# Designing a nanobody against PhoB

The site considered here, on the bacterial phosphate regulon regulatory protein PhoB (SphR), poses a mixed chemical problem. Leucines, a proline and a tryptophan lie among acidic and basic side chains, spread over helices, loops and a short strand. A binder has to cover the nonpolar surface without stranding the charges around it. Because all structures and outcomes here are model predictions, experiments might show different effects on binding.

The target sequence is: MKKLGKTILIIEDEKPLLELLSSKLQFEGFDTTLADNGKDALQIALEKHPDLILLDIIIPQMDGITMLKQLRKDEWGQSVPVIVLTNLSSGETVVAAEESGVRDFLTKTDWKVSELVDKIKNALNIRTEDELAV

The starting nanobody is: QVQLVESGGGLVQPGGSLRLSCAASGSVSSMLLVGWYRQAPGEQRESVASMASPSNIWYADSVKGRFTISRDNAKNTVALQMNSLKPEDTAVYYCHAVDEVDGWIRQYWGQGTQVTVSS

The two are predicted to dock like this:
């Protein structure tokens, strides 16, 4: 099992779905940190400085857009990569996330594990040197 | 494709019990997670319980201590034991399952079974 030395904070309120995402990312060599609500997620992010955040914008206690805006006020939090999990196709939600620096979105309906992993690796610049060394 | 068929709904008095069952069909021998959702008239569908394994189970706060989810992987069935039922538990209950096919995470839903809690 390869280890990539990167930690992903996963924010999702349903524990089995949260653990499913964690298991898939751990299989790919990531470490994971988990949160099931926006208030705890913000605190964990600011304390532990994960390399990337995988965020469900519909979470209890503090919605994900509000959490993201607060995160971006922090000096470290200004630049941490965020991938948004969404069932929403609302233009307002997408715009709000984009104004907070989010460039990558994944739908929560049917999704492909390899595409999620590729988005994470791209956001972390993991693949450039290894893939070019053919 | 997986089909989910619920059974066990009905009318019950407050304080009573019901056991819902969900039969899965098709080629799925194990699901990544299974669960139950419910929807009362005029409300959004909400997750009630979900399970990936006997040690990885989640319940909504409104049902903790009263409802128990279980899974029989050999029969591809999922059950929801509902005890100490309250009028606010009245809803259509839907079975839910998730698998992985060709690298895709897929979701399946049953047609629902009515649970009514009233005197």
């Amino acid at each position: 099992m390869k280890k990539l030395g990167k930690t992903i904070l996963i924010i999702e309120d349903e524990k089995p779905l949260l653990e499913l995402l964690s298991s898939k990312l751990q299989f790919e060599g990531f470490d994971t940190t988990l949160a099931d609500n926006g208030k705890d997620a913000l605190q964990i992010a600011l304390e532990k400085h994960p390399d990337l955040i995988l965020l469900d914008i519909i979470i209890p206690q503090m919605d994900g857009i509000t959490m993201l805006k607060q995160l971006r006020k922090d000096e470290w939090g200004q630049s941490v990569p965020v991938i948004v999990l969404t069932n929403l196709s609302s233009g307002e939600t997408v715009v709000a996330a984009e104004e907070s620096g989010v460039r990558d979105f994944l739908t929560k309906t049917d999704w492909k594990v390899s595409e999620l992993v590729d988005k994470i690796k791209n956001a972390l610049n993991i693949r450039t040197e290894d893939e070019l060394a053919v | 494709q997986v089909q989910l068929v619920e059974s066990g709904g009905g009318l019950v008095q407050p304080g009573g019990s019901l056991r819902l069952s969900c039969a899965a069909s098709g080629s799925v021998s194990s699901m990544l997670l299974v669960g139950w959702y419910r929807q009362a008239p005029g409300e959004q569908r909400e997750s009630v319980a979900s399970m990936a394994s006997p040690s990885n189970i989640w319940y909504a706060d409104s049902v903790k201590g009263r409802f128990t989810i279980s899974r029989d992987n050999a029969k591809n069935t999922v059950a929801l034991q509902m005890n100490s039922l309250k009028p606010e538990d009245t809803a259509v209950y839907y079975c839910h399952a998730v698998d992985e096919v060709d690298g895709w995470i897929r979701q399946y839903w049953g047609q629902g079974t009515q649970v009514t809690v009233s005197s």

Residues are numbered sequentially along each chain, without an antibody numbering scheme. At the start, the nanobody's CDR1 and CDR2 loops rest on the target helix bearing K15, P16, L17 and L20, while CDR3 runs along target residues K108 to V113. Every edit is in the nanobody, and each mutant is compared with the parent, meaning the best design so far.

1. The first mutant changes S to A at position 55 in CDR2 and G to L at position 103 in CDR3. S55 grazes target K15, and G103 forms a backbone hydrogen bond with target V113. Predicted binding goes down, and the parent stays. A55 has no steady contact, while L103 loses the hydrogen bond and only brushes target W111, K112 and V113. Glycine may allow a backbone shape that leucine resists, although the two edits are not separated.

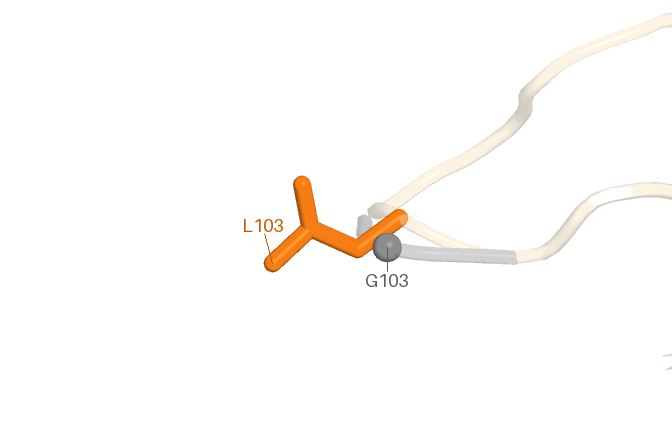
G to L at position 103, with the old residue gray and the new one orange; target residues, blue in these close-ups, are too distant to be drawn here. Throughout, dashed lines are the polar contacts of just the one model drawn; the discussion ignores those that don't recur across predictions.

2. This mutant changes E to K at position 100 and W to Y at position 104, both in CDR3. E100 forms a salt bridge with target K24, and W104 lies against target D110, W111 and K112. The pair greatly weakens predicted affinity and is dropped. The model finds no reliable placement for the binder. Facing K24 with another positive charge is a plausible cause, though the smaller ring at 104 may contribute.

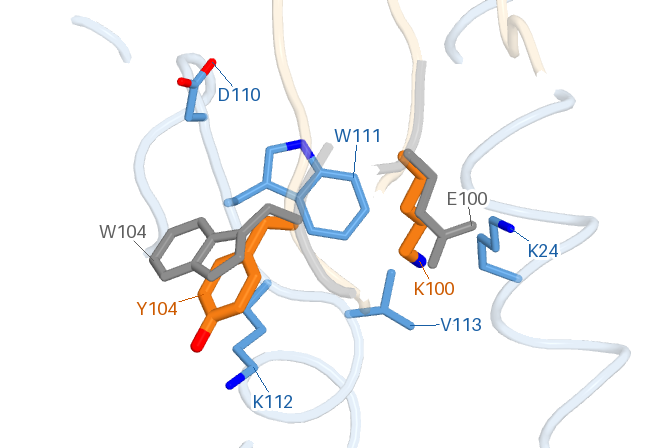
E to K at position 100 and W to Y at position 104, laid onto the parent's pose near target K24 and D110 to V113.

3. The edits are N to D at position 56 in CDR2 and R to K at position 106 in CDR3. N56 lightly touches target K15, P16 and E19, while R106 packs against target D110 and forms a salt bridge with it. The computed verdict is strongly unfavorable, so the parent stands. No dependable pose emerges. Aspartate may be repelled by E19, and lysine, although still positive, lacks arginine's broad hydrogen-bonding head.

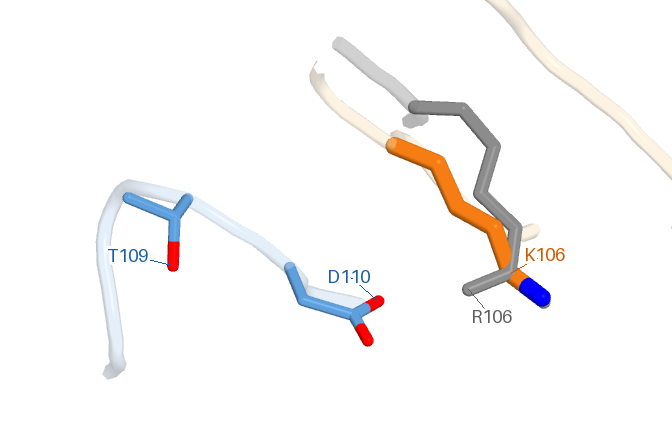
R to K at position 106, with target T109 and D110.

4. This mutant changes L to I at position 33 in CDR1 and W to F at position 58 in CDR2. L33 rests on target P16 and L17, and W58 on target K15 and P16. Predicted binding rises sharply, and the mutant becomes the parent. I33 keeps the same partners, F58 now lies against target D13 and E14, and binder A52 gains contact with P16. The smaller ring may let CDR2 settle more snugly, but the branched isoleucine could share the credit.

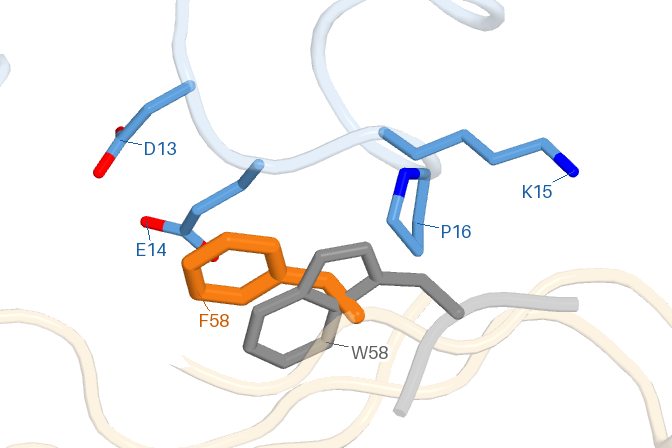
W to F at position 58, with target D13, E14, K15 and P16.

5. The single edit is S to T at position 55, where serine just reaches target K15. It leaves predicted affinity about as it is, and the parent is retained. Threonine makes the same glancing contact, so its added methyl group probably finds little to cover.

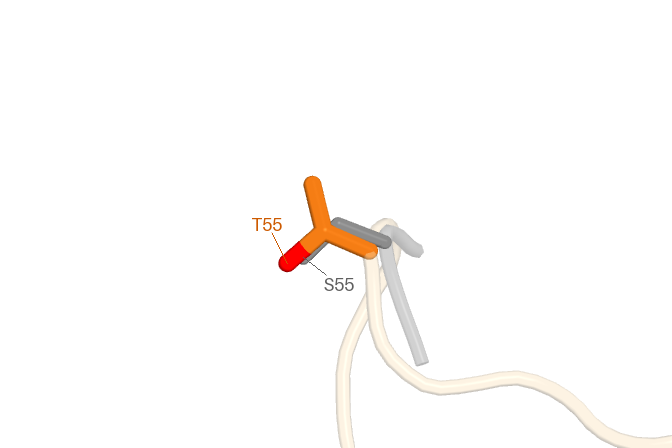
S to T at position 55, with no target residue near enough to be drawn.

6. Two CDR3 edits change G to V at position 103 and I to V at position 105. G103 bonds to the backbone of target V113, while I105 bonds to the backbone of target W111 and packs against W111 and V113. The prediction is strongly unfavorable, and neither edit is kept. V103 has no steady contact, V105 retains only the packing on V113, and binder R106 stops packing against target D110. Losing both backbone bonds suggests that CDR3 has slipped from its pairing with the target strand.

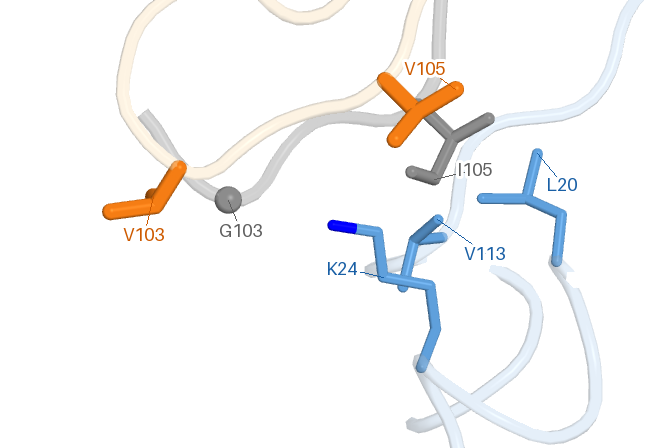
I to V at position 105 and G to V at position 103, with the parent laid onto the new pose near target L20, K24 and V113.

7. This mutant changes I to A at position 33 and I to R at position 105. I33 covers target P16 and L17, and I105 sits against target W111 and V113. Modelled binding falls steeply, leaving the parent in place. The binder cannot be placed with confidence. Alanine removes nonpolar bulk from one contact and arginine brings charge into another, so either could be responsible.

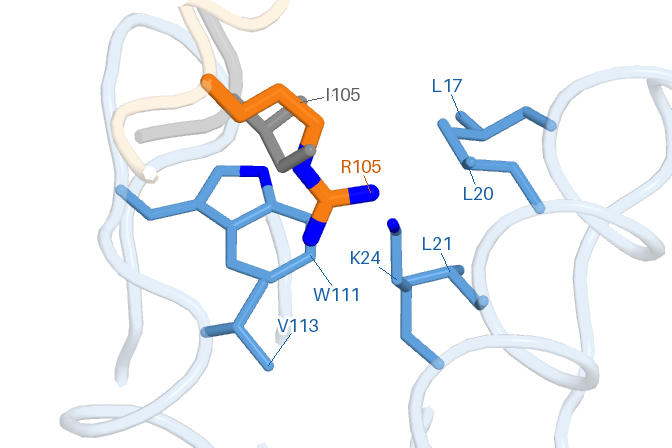
I to R at position 105, laid onto the parent's pose among target L17, L20, L21, K24, W111 and V113.

8. The edits are W to R at position 104 and Q to Y at position 107, both in CDR3. W104 lies across target D110 to K112. Q107 packs against target T109 and hydrogen bonds with K108, T109 and D110, largely through backbone atoms. The pair improves predicted affinity and is carried forward. R104 forms a salt bridge with D110 and packs against K112, despite their like charges. Y107 keeps the packing and backbone bond to T109. Binder I105 loses its packing on target V113, as does R106 on D110. The new salt bridge may outweigh these losses, but the tyrosine's share is unknown.

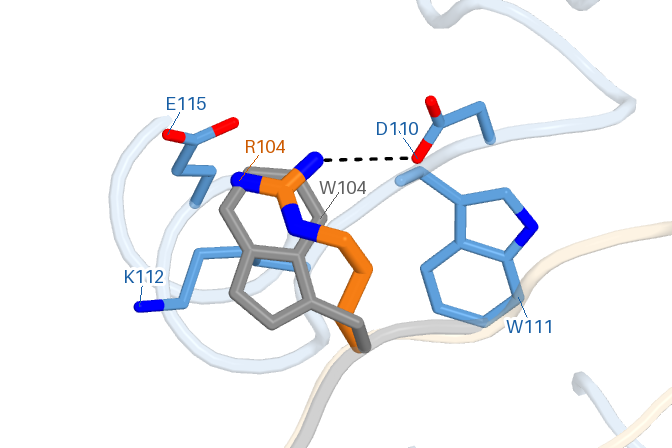
W to R at position 104, with target D110, W111, K112 and E115.

9. This mutant changes F to W at position 58 and I to Y at position 105. F58 rests on target D13 and E14. In this parent, I105 packs against target L20 and W111 and keeps its backbone bond to W111. The computed effect is strongly unfavorable, and the mutant is discarded. No trustworthy pose is found. Since the starting design accommodates W58, suspicion falls mainly on tyrosine, which may be too large for the space at 105.

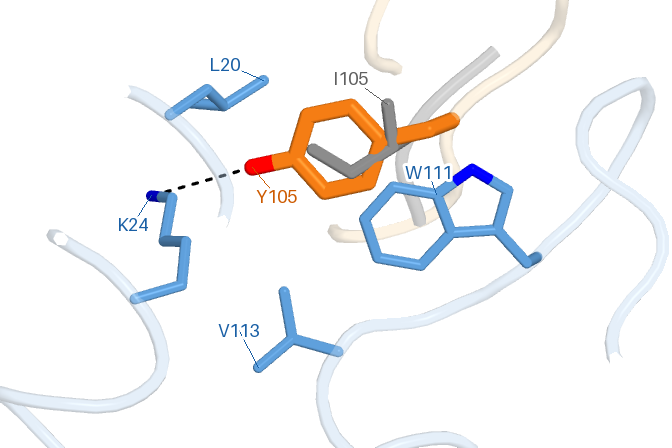
I to Y at position 105, with target L20, K24, W111 and V113.

10. The edits are N to Y at position 56 and Y to W at position 107. N56 now packs against target K15 and P16, and Y107 against target T109, whose backbone it also bonds. Predicted binding drops a long way, so the parent stays. W107 holds T109 and adds target L17 and K108, but Y56 only skims K15 and E19. Binder F58 moves off target D13 toward K15 and P16, and A52 leaves P16. Binder H96 gains a hydrogen bond to target E14 as S47 loses one. The larger rings seem to shift the binder, so the added contacts come at the expense of established ones.

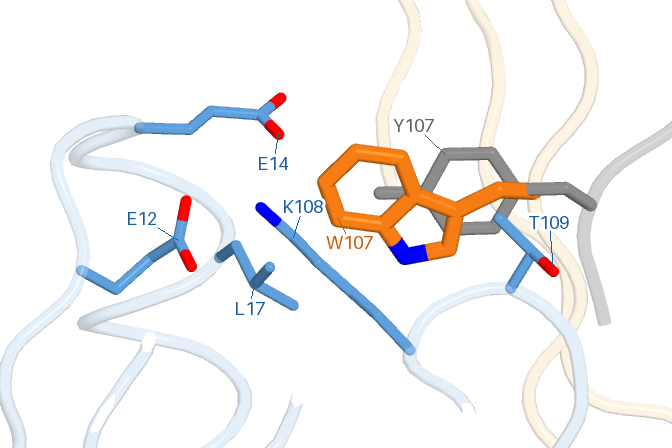
Y to W at position 107, with target E12, E14, L17, K108 and T109.

11. The single edit is F to A at position 58, removing the ring that lies against target D13 and E14. It greatly weakens predicted affinity and is not kept. A58 reaches only target K15. Binder S50 replaces S47 in bonding to E14 and Q44 meets target I58, while A52 comes off P16 and N56 off K15. With only one residue changed, this is good evidence that the ring helps seat the surrounding interface.

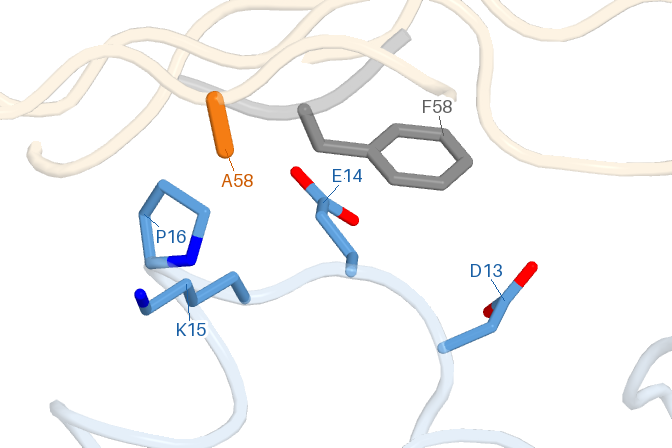
F to A at position 58, with target D13, E14, K15 and P16.

12. This mutant changes F to I at position 58 and Y to R at position 107. The old rings contact target D13 and E14, and target T109, respectively. The prediction is strongly unfavorable, and the parent remains. The model settles on no clear pose. Isoleucine may be a poor substitute for a flat ring, and arginine may be unwelcome near target K108.

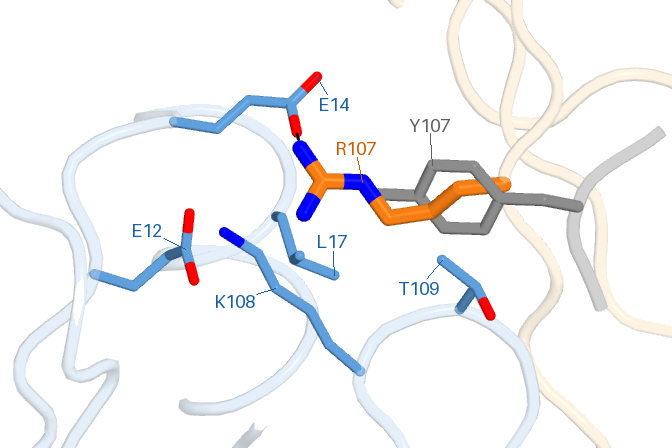
Y to R at position 107, with target E12, E14, L17, K108 and T109.

13. The edits are N to E at position 56 and Y back to Q at position 107. N56 lies on target K15 and P16, and Y107 on target T109. Expected binding goes far down, and both edits are dropped. Q107 keeps hold of T109 and regains its bond to the backbone of target K108, but E56 has no steady contact. Binder F58 slides from target D13 and E14 to K15 and P16, S50 meets P16, and S47 loses its bond to E14. Glutamine served in earlier parents, which makes the acid at 56 the likelier cause, perhaps through repulsion by target E19.

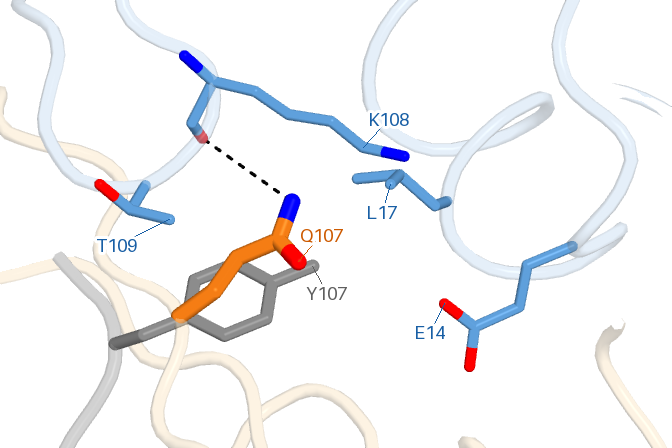
Y to Q at position 107, with target E14, L17, K108 and T109.

14. The single edit is I to P at position 33, where isoleucine covers target P16 and L17. It weakens predicted affinity severely, and the parent is kept. The complex has no credible pose. Proline shortens the side chain's reach, restricts the backbone and removes an amide hydrogen, any of which could disturb this contact.

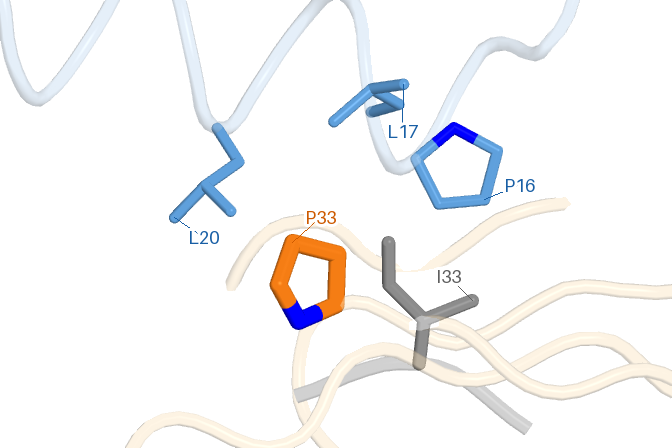
I to P at position 33, with target P16, L17 and L20.

15. Two edits restore starting residues: F to W at position 58 and R to W at position 104. F58 contacts target D13 and E14, while R104 pairs with target D110 and lies against K112. The computed verdict is unfavorable, so the parent holds. W58 keeps both partners and bonds to the backbone of D13. W104 again covers D110 to K112, and binder I105 regains target V113. However, the salt bridge from 104 is gone, and target E14 loses its hydrogen bond from framework Y37 and its packing with S47. These losses probably outweigh the gains.

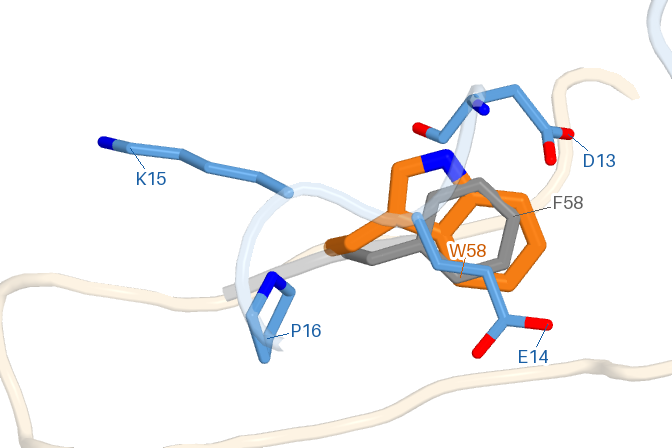
F to W at position 58, with target D13, E14, K15 and P16.

16. The single edit is D to I at position 99 in CDR3, where aspartate has no steady contact with the target. Predicted binding goes up, and the mutant becomes the parent. I99 makes no lasting contact either, although binder R106 regains its packing against target D110 and I105 loses target L20. The contacts do not explain the gain, which may come from a change in the loop's shape or charge.

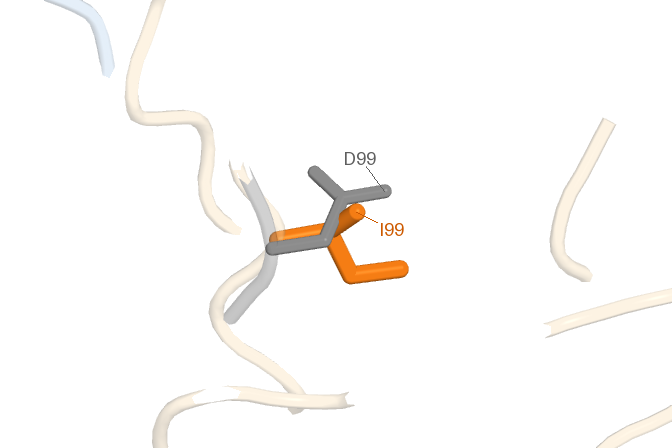
D to I at position 99, with no target residue near enough to be drawn.

The best design is mutant 16, which carries I33, F58, I99, R104 and Y107. It is predicted to bind far better than the starting nanobody, and its interface is modelled with confidence.

Its sequence is: QVQLVESGGGLVQPGGSLRLSCAASGSVSSMLIVGWYRQAPGEQRESVASMASPSNIFYADSVKGRFTISRDNAKNTVALQMNSLKPEDTAVYYCHAVIEVDGRIRYYWGQGTQVTVSS

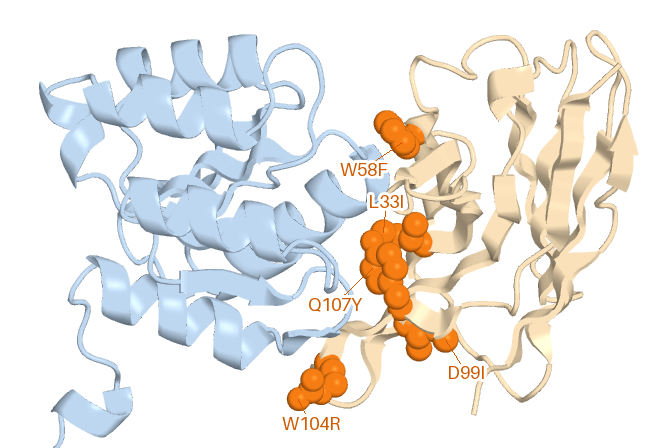
The final complex, with the target pale blue, the binder pale orange and side chains that differ from the start shown as orange spheres.

On the helical side of the site, the predictions favor aliphatic residues at binder positions 32 and 33 to cover target L20, P16 and L17, and phenylalanine at 58 against target D13, E14 and P16. Framework Y37 and S47 supply hydrogen bonds to target E14. Binder N56 offers a small, neutral amide that packs against target K15 and P16 and bonds to E19, while position 55 accepts serine or threonine.

Along the strand, the predictions favor a CDR3 that pairs backbone to backbone, with binder G103, I105 and Y107 meeting target V113, W111 and T109. Complementary charges flank this pairing: binder E100 faces target K24, and R104 and R106 face target D110. Isoleucine is preferred to aspartate at 99, even without direct contact.

The clearest things to avoid are proline at 33 and alanine at 58, each of which causes a large predicted loss alone. Paired edits also warn, less certainly, against side chains at 103, smaller, aromatic or charged replacements at 105, acids or a bulky ring at 56, lysine at 100 or 106, and tryptophan or arginine at 107.